Biochemist: Which surface of the target does the binder cover? The target is a mannose-6-phosphate isomerase-like protein of the cupin superfamily, from Kribbella, and the binder is a nanobody.

Target sequence: MTNEPIDLRAVLKTFDELWSPRIAARINDYDVRVTHVAGSYIWHVHETTDEFFLVLEGELSIALRDPDERVVSLTPGTVFVVPRGVYHRPFSDAGADIVVIDPAGTPTTGDTHDTLPDHIRTSTGIPLD

Starting nanobody: QVQLQESGGGLVQPGGSLRLSCIASGRTSNIYMMGWFRQVPGKERTFVSGIRASDDRKYYVNSVKGRFTISRDRAKNTVYLQMNSLKPEDTAVYYCAASLRGRTGAYWGQGTQVTVSS

Predicted complex (target, then binder):
């Protein structure tokens, strides 16, 4: 990758897939991933890593078991970090464009997850060209 | 407040087509996204298709890509879902949804039944 600024909104315009993050940049051993989301993802957990969420456009909700079920809602410019070991399920009734930061190689479905429905596939992020 | 009214559901044979409509009324100027969800009895609503108001970017769940087309008429505040090559597994109540910038949660219509059977 060249060392130039990366326009995250421009990256988001290059693909239409939902829940299919692209790796827009890397910092240390972490991916800065961007994705379109709508509807519900699955309950999952990352046992040893925190997971960073930021909304660029739209609205993201994150259901948490922390330890009781609760929901946090993110609007553009808001950040939420899901602590390691906390089960969570991101969802967006309205759709959103979001940034997710995880260690490189982190699967989108976590270390432990519900049975995958047919429309959800594990990804470790798709590099830019 | 935003109100949504769906129409166009019905009974159709496998391979057939239906066109759903959703008319939005009320304070519609801040709608960020409109779309369609569907629900089979005993299961949660699942996303089907959506259209973003700012640029008409269209989203589809993989199971309907190539068969369903979402579109809208800005002048009528109406979103359409053209459903072609319908399969029995498309049988569900279809709900229109809209979300507004700066507001949590979506507005929902009351639903329209789509039944695909021989």
């Amino acid at each position: 990758m060249t060392n130039e600024p990366i326009d995250l909104r421009a990256v988001l315009k290059t693909f239409d897939e939902l829940w299919s993050p692209r790796i827009a940049a890397r910092i240390n051993d972490y991916d800065v991933r961007v994705t379109h989301v709508a509807g519900s993802y699955i309950w999952h957990v990352h046992e040893t890593t925190d997971e960073f969420f930021l909304v660029l456009e739209g609205e993201l909700s994150i259901a948490l078991r922390d330890p009781d079920e609760r929901v946090v809602s993110l609007t553009p410019g808001t950040v939420f970090v899901v602590p390691r070991g906390v089960y969570h399920r991101p969802f967006s009734d309205a759709g959103a464009d979001i940034v997710v930061i995880d260690p490189a190689g982190t699967p989108t479905t976590g270390d432990t997850h519900d049975t995958l429905p047919d429309h959800i596939r594990t990804s470790t992020g798709i590099p830019l060209d | 407040q935003v109100q949504l009214q769906e129409s166009g559901g019905g009974l159709v044979q496998p391979g057939g087509s239906l066109r759903l409509s959703c008319i939005a009324s009320g304070r519609t100027s801040n709608i960020y996204m409109m779309g369609w969800f569907r629900q089979v009895p005993g299961k949660e609503r699942t996303f089907v298709s959506g259209i973003r108001a700012s640029d008409d970017r269209k989203y589809y769940v993989n199971s309907v890509k190539g068969r369903f087309t979402i579109s809208r008429d800005r002048a009528k505040n109406t979103v359409y879902l053209q459903m072609n090559s319908l399969k029995p597994e498309d049988t569900a109540v279809y709900y229109c949804a809209a979300s507004l910038r700066g507001r949590t949660g979506a507005y929902w219509g009351q639903g329209t039944q789509v039944t695909v059977s021989s």

Structural biologist: It covers a patch of loops and strands. The nanobody's CDR2 lies along target K13, F15, L18 and H36 and reaches D97, while CDR1 and CDR3 face target E57 to E59, A94 and G95. Framework residues cover target L18, A38, G39, D93 and H119. Numbering is sequential along each chain, with no antibody scheme. None of these binders has been made or assayed, so every structure and binding effect is a prediction.

Biochemist: If we make Y32R in CDR1, do we lose predicted affinity?

Structural biologist: No, it stays about the same. The binder's Y32 rests on target E57 and G58, whereas arginine keeps only G58 and forms no salt bridge, despite the nearby acids. Elsewhere, binder R57 gains a hydrogen bond to target H36. The starting design remains the incumbent, the best so far.

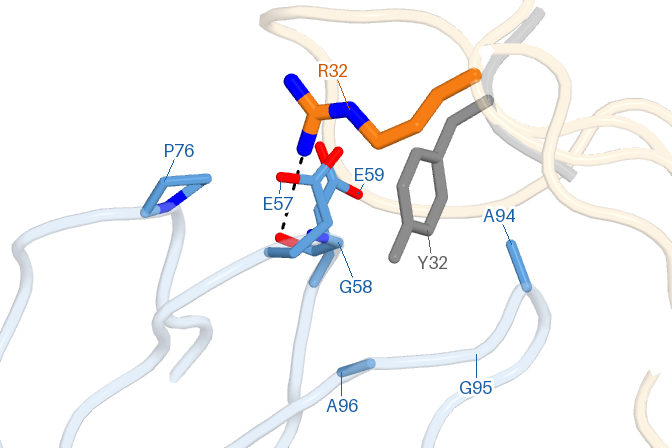
Y32R near target E57, G58 and E59, with the old side chain in gray, the new one in orange and target residues in blue. These views use one predicted model apiece and draw its polar contacts as dashes; the text counts only contacts that most of the models share.

Biochemist: Is binding lost in the model with Y59F, in CDR2?

Structural biologist: No, it's gained. Tyrosine packs against target L18 and H36 and hydrogen-bonds to H36. Phenylalanine keeps the packing without that bond, and binder M33 loses touch with target G95. Burying a hydroxyl costs it its contacts with water, and perhaps the hydrogen bond does not repay that. This mutant becomes the incumbent.

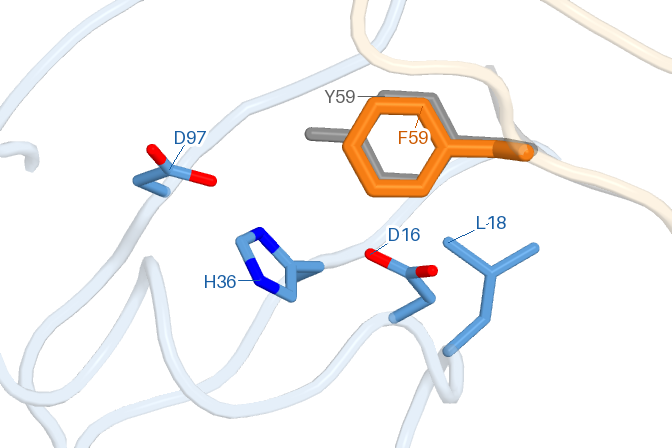
Y59F beside target D16, L18 and H36.

Biochemist: What consequence does F59L have for predicted binding?

Structural biologist: Binding becomes much weaker. Phenylalanine lies against target L18 and H36, but with leucine the nanobody has no reliable placement on the target. Leucine is hydrophobic too, so I infer that the size and flat face of the ring matter. F59 stays.

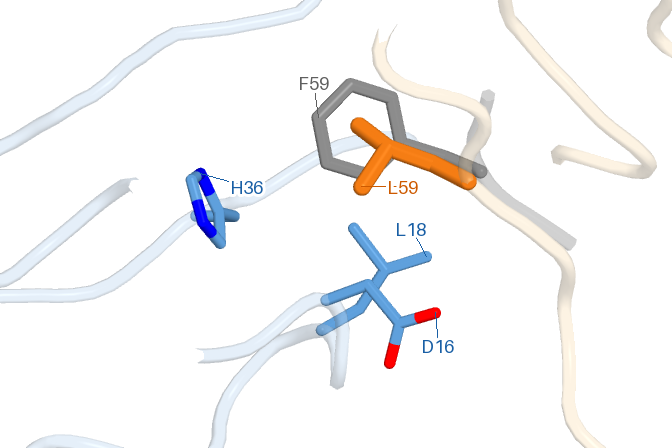
F59L with target D16, L18 and H36.

Biochemist: Is the Y32N mutant predicted to bind more strongly?

Structural biologist: No, it appears to bind more weakly. Where tyrosine leans on target E57 and G58, the shorter asparagine only grazes them and G95. Binder R57 also loses its hydrogen bond to the target's K13 backbone, while gaining contact with H36. The thinner packing may be the cost in this background, and we keep Y32.

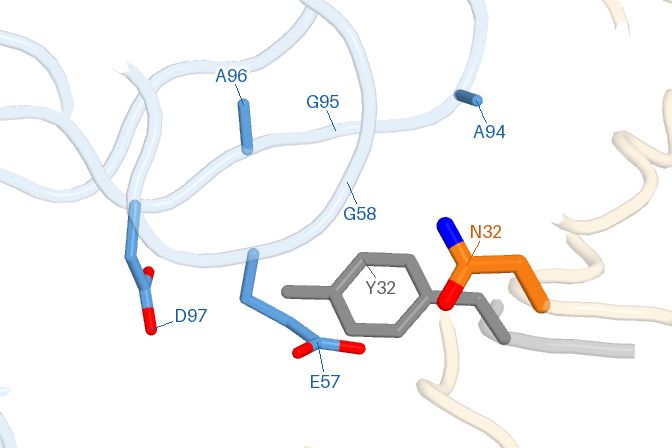
Y32N near target E57, G58 and G95.

Biochemist: Suppose I say F59S would impair recognition of the target. True?

Structural biologist: True, and severely, according to the prediction. No dependable bound arrangement emerges. Serine is small and polar, so it presumably leaves bare the surface of target L18 and H36 that the ring covers. The incumbent stands.

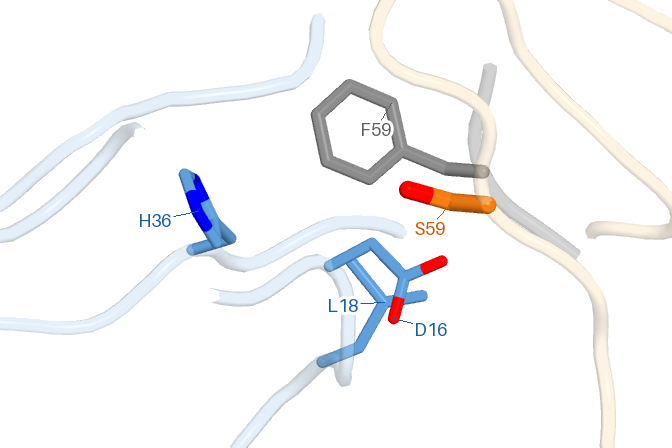
F59S alongside target D16, L18 and H36.

Biochemist: What happens to binding when CDR1 carries M33R?

Structural biologist: Predicted binding improves. Methionine just touches target A94. Arginine runs along A94, G95 and A96, hydrogen-bonds to the A94 backbone, and forms salt bridges with target E57 and D97. Its long stem and charged tip seem well suited to a loop flanked by acids.

The neighbors adjust too. Binder R52 adds a salt bridge to target E57, binder A106 meets target D93, and binder R57 switches a backbone hydrogen bond from target K13 to L12. Binder Y32 and S99 lose their packing on target E57 and A94, respectively. The incumbent is now M33R+Y59F.

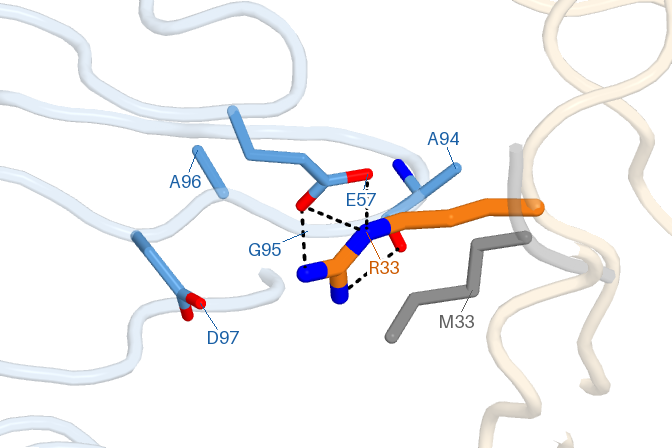
M33R among target E57, A94, G95, A96 and D97.

Biochemist: If we make R57G in CDR2, do we lose affinity?

Structural biologist: Yes, predicted affinity falls sharply. The binder's R57 hydrogen-bonds to the backbone of target L12 and F15 and lies against K13. With glycine, the model cannot settle on a complex. Removing the side chain gives up that reach and may also loosen CDR2, so the substitution is dropped.

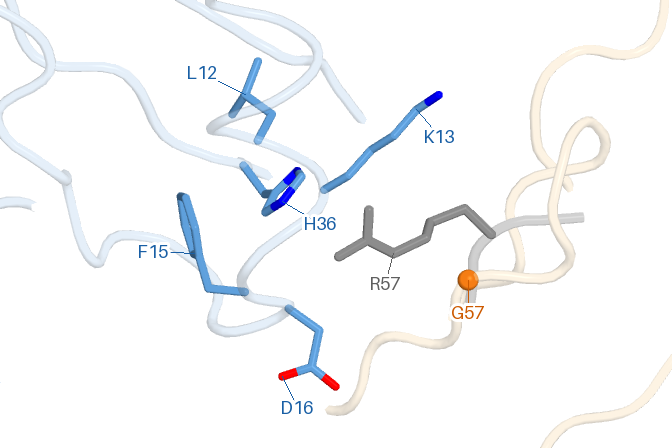
R57G near target L12, K13 and F15.

Biochemist: Is binding lost with R57P?

Structural biologist: Yes, modelled binding declines steeply, and the nanobody's position is again uncertain. Proline is unlikely to span the distance to target L12, K13 and F15, and its ring constrains the backbone. With both a flexible and a rigid residue faring badly, the shared problem may be lack of length. We keep the incumbent.

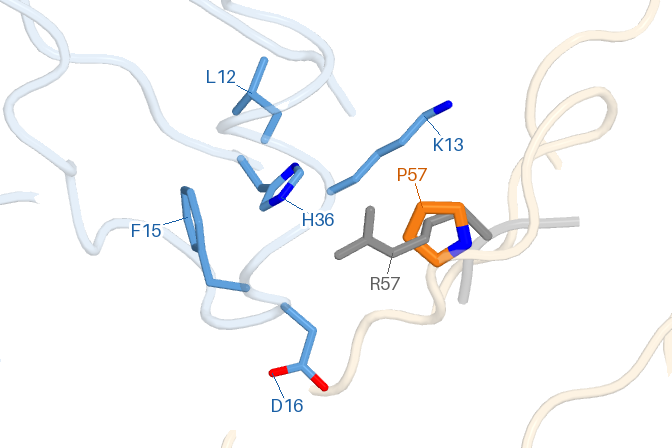
R57P facing target L12, K13 and F15.

Biochemist: With R33 now in place, what consequence does F59L have?

Structural biologist: Computed binding again becomes far weaker. The ring's packing on target L18 and H36 gives way to no trustworthy docking at all. The added salt bridges apparently cannot make up for losing the aromatic side chain, so F59 is retained.

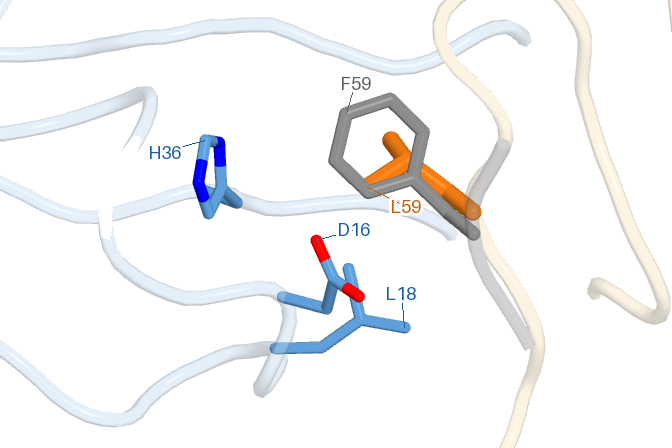
F59L in the R33 background, with target D16, L18 and H36.

Biochemist: Is the R33L mutant predicted to bind more strongly?

Structural biologist: No, it appears to bind far more weakly. Leucine merely brushes target A94 and G95, with neither arginine's salt bridges to E57 and D97 nor its backbone hydrogen bond. Binder R52 also loses target E57. Binder Y32, R57 and S99 recover their earlier contacts with target E57, K13 and A94, but these seem a poor substitute for the charge pairing. R33 stays.

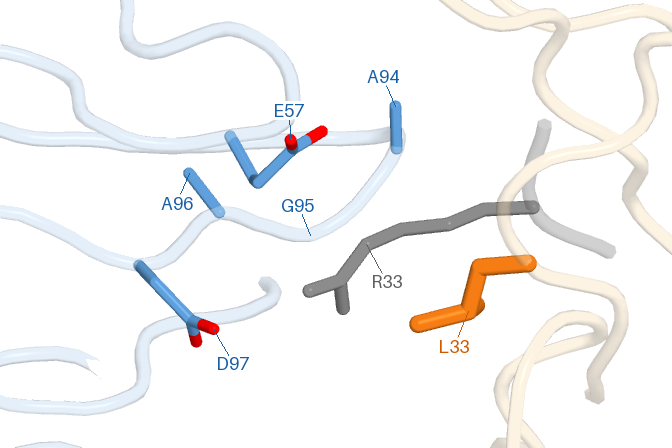
R33L amid target E57, A94, G95 and D97.

Biochemist: Here is another claim: R33H would impair recognition. True?

Structural biologist: True, the prediction has it badly impaired, with no credible binding geometry. Histidine is shorter than arginine and mostly uncharged at neutral pH. It probably cannot link target E57 and D97 while lying along A94 to A96, so being polar seems insufficient. The incumbent is unchanged.

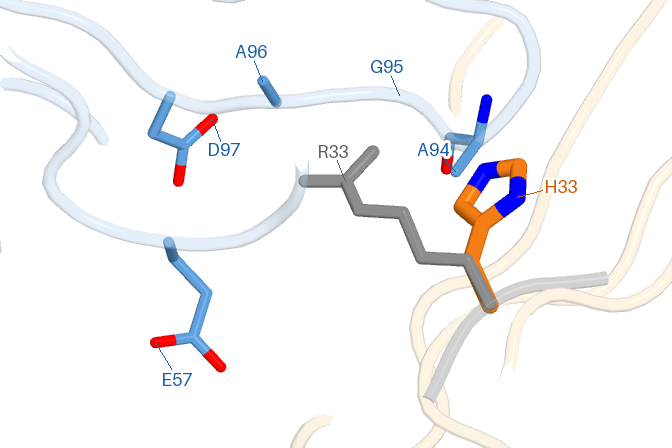
R33H with target E57, A94 and D97.

Biochemist: What happens when the binder carries Y32F?

Structural biologist: Predicted binding deteriorates greatly. The ring's contact moves from target G58 to E57, and the neighboring binder R33 loses its salt bridge to E57 and its packing on A94. Binder A106 leaves target D93, while binder R57 regains its bond to the target's K13 backbone and binder S99 returns to target A94. The disturbance of R33 may explain the drop, though the contacts don't show why removing a hydroxyl causes it. We keep tyrosine.

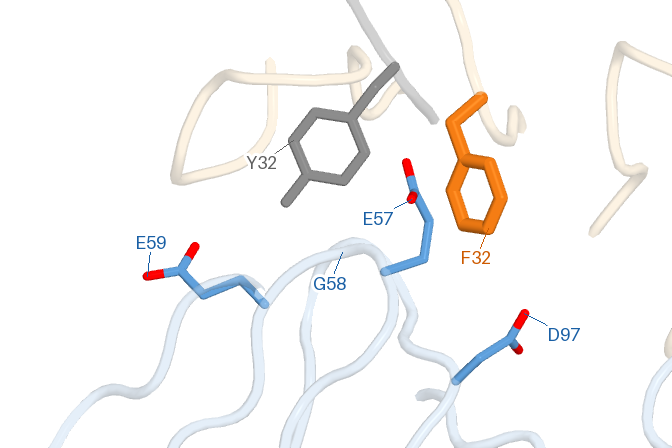
Y32F next to target E57, G58 and E59.

Biochemist: If we make R57M, do we lose affinity?

Structural biologist: No, the model says we gain it. Arginine's hydrogen bonds to the backbone of target L12 and F15 go, as does its contact with K13. Methionine instead settles against target D16 and H36, and binder F59 also touches that histidine. Taken with glycine and proline, this suggests that the position needs a long side chain that can pack, while the charge is dispensable. The incumbent becomes M33R+R57M+Y59F.

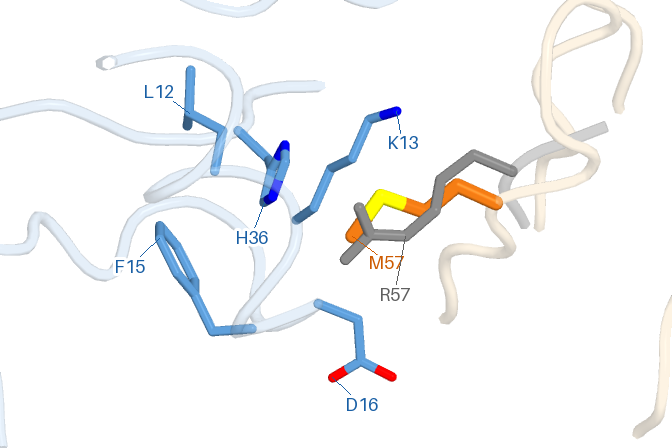
R57M with target L12, K13, F15, D16 and H36.

Biochemist: Is binding lost with A106T, in CDR3?

Structural biologist: No, it's predicted to be preserved at about the same level. Alanine has no consistent target contact in this incumbent, whereas threonine touches target D93 and hydrogen-bonds to it. That bond may simply replace ones both groups make with water. The substitution is not carried forward.

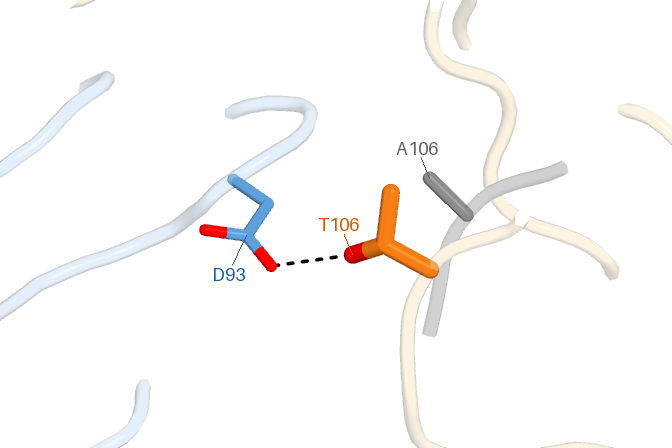
A106T beside target D93.

Biochemist: What consequence does S99G, also in CDR3, have for binding?

Structural biologist: Binding becomes stronger in the prediction. Serine and glycine both only skim target A94, so the local contact doesn't explain it. Elsewhere, binder Y32 gains packing on target A94, and framework V61 on target H119. Glycine may give the loop room or freedom to seat better. The incumbent is now M33R+R57M+Y59F+S99G.

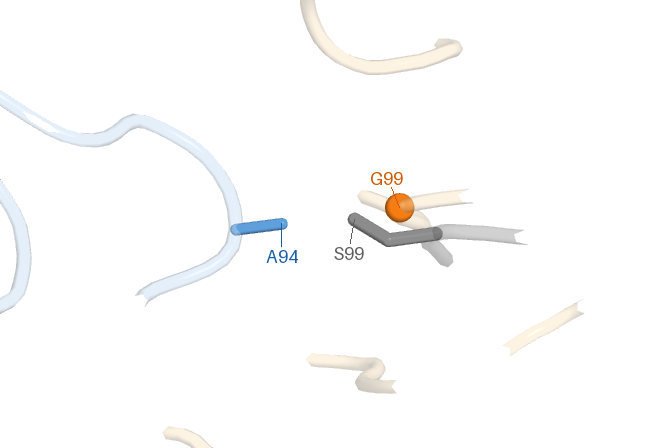
S99G near target A94.

Biochemist: Is the G99K mutant predicted to bind more strongly?

Structural biologist: No, it appears much weaker. Lysine makes more contact than glycine, pressing on target E59 and A94 and forming a salt bridge with E59. However, binder Y32 loses target A94, and framework F37 loses target G39. I infer that bulk here disturbs the wider fit by more than a salt bridge can repay. G99 stays.

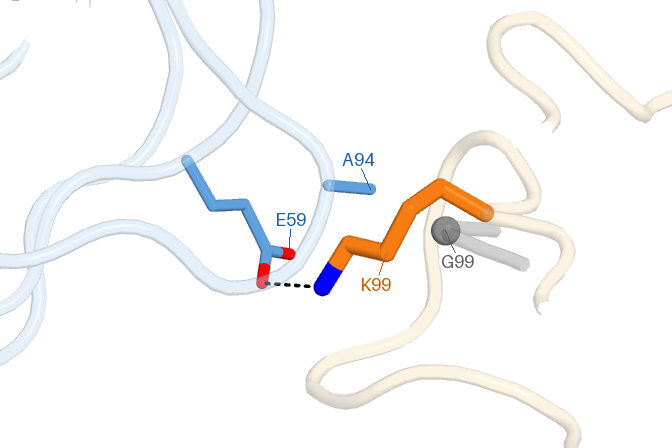
G99K with target E59 and A94.

Biochemist: Would it be true to say that F59Y, which restores the starting residue, impairs recognition?

Structural biologist: True, modelled recognition is impaired. Both rings pack against target L18 and H36, and this time tyrosine shows no hydrogen bond to H36. Phenylalanine is thus preferred in both backgrounds, consistent with a hydroxyl that costs more to bury than it returns. We keep F59.

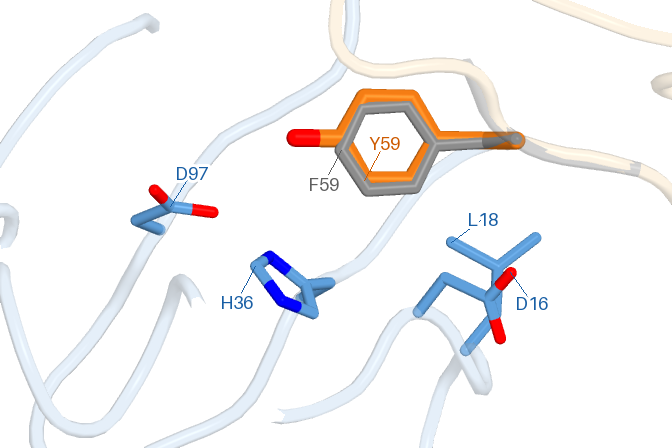
F59Y against target L18 and H36.

Biochemist: What happens when this incumbent carries Y32N?

Structural biologist: Binding probably stays level, going by the prediction. Tyrosine's packing on target G58 and A94 is exchanged for a hydrogen bond from asparagine to target E57, and binder E44 gains a salt bridge with target R89. These may offset the lost packing. The same substitution was unfavorable earlier, so its effect depends on the rest of the binder. The incumbent keeps Y32.

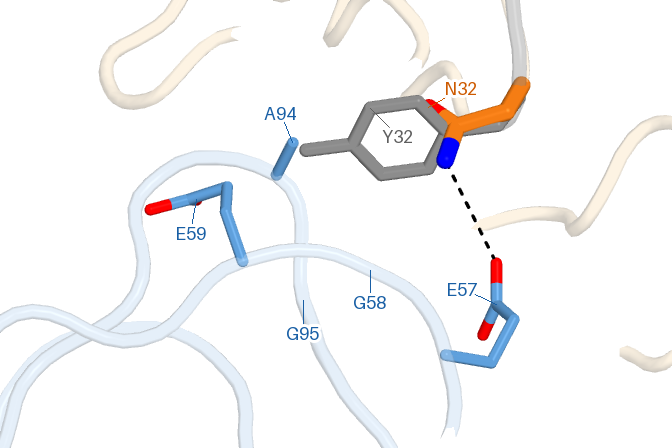
Y32N in the later background, near target E57, G58 and A94.

Biochemist: Which design is best overall?

Structural biologist: It is M33R+R57M+Y59F+S99G, predicted to bind far better than the starting nanobody, with a confidently modelled interface.

Final sequence: QVQLQESGGGLVQPGGSLRLSCIASGRTSNIYRMGWFRQVPGKERTFVSGIRASDDMKFYVNSVKGRFTISRDRAKNTVYLQMNSLKPEDTAVYYCAAGLRGRTGAYWGQGTQVTVSS

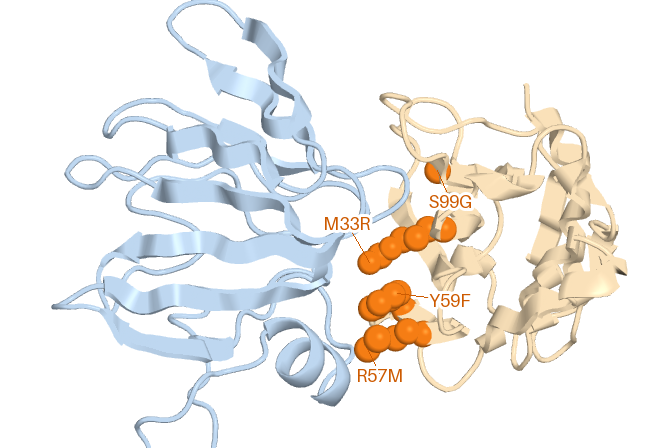
The whole final complex, with the target in pale blue, the binder in pale orange and the side chains that differ from the start as orange spheres.

Biochemist: So what does this target want from a binder?

Structural biologist: The predictions favor a charged anchor and a packed one. Binder R33 and R52 pair with target E57 and D97, with R33 also lying along target A94 to A96. Binder F59 covers target L18 and H36, and the long, uncharged M57 packs on target D16 and H36. Around these, glycine is favored at binder position 99, and tyrosine is a safe choice at 32.

Binder F37, F47, V61 and W108 add framework contacts across target L18, A38, G39, D93 and H119, and the G105 backbone hydrogen-bonds to target E59, though none of these binder positions, nor R52, was varied.

In the binder, the predictions argue against leucine or histidine at 33, glycine or proline at 57, losing the ring or adding a hydroxyl at 59, phenylalanine at 32, and lysine at 99. They favor an extra hydrogen bond or salt bridge only in some places, so each is best judged by its effect on the whole interface.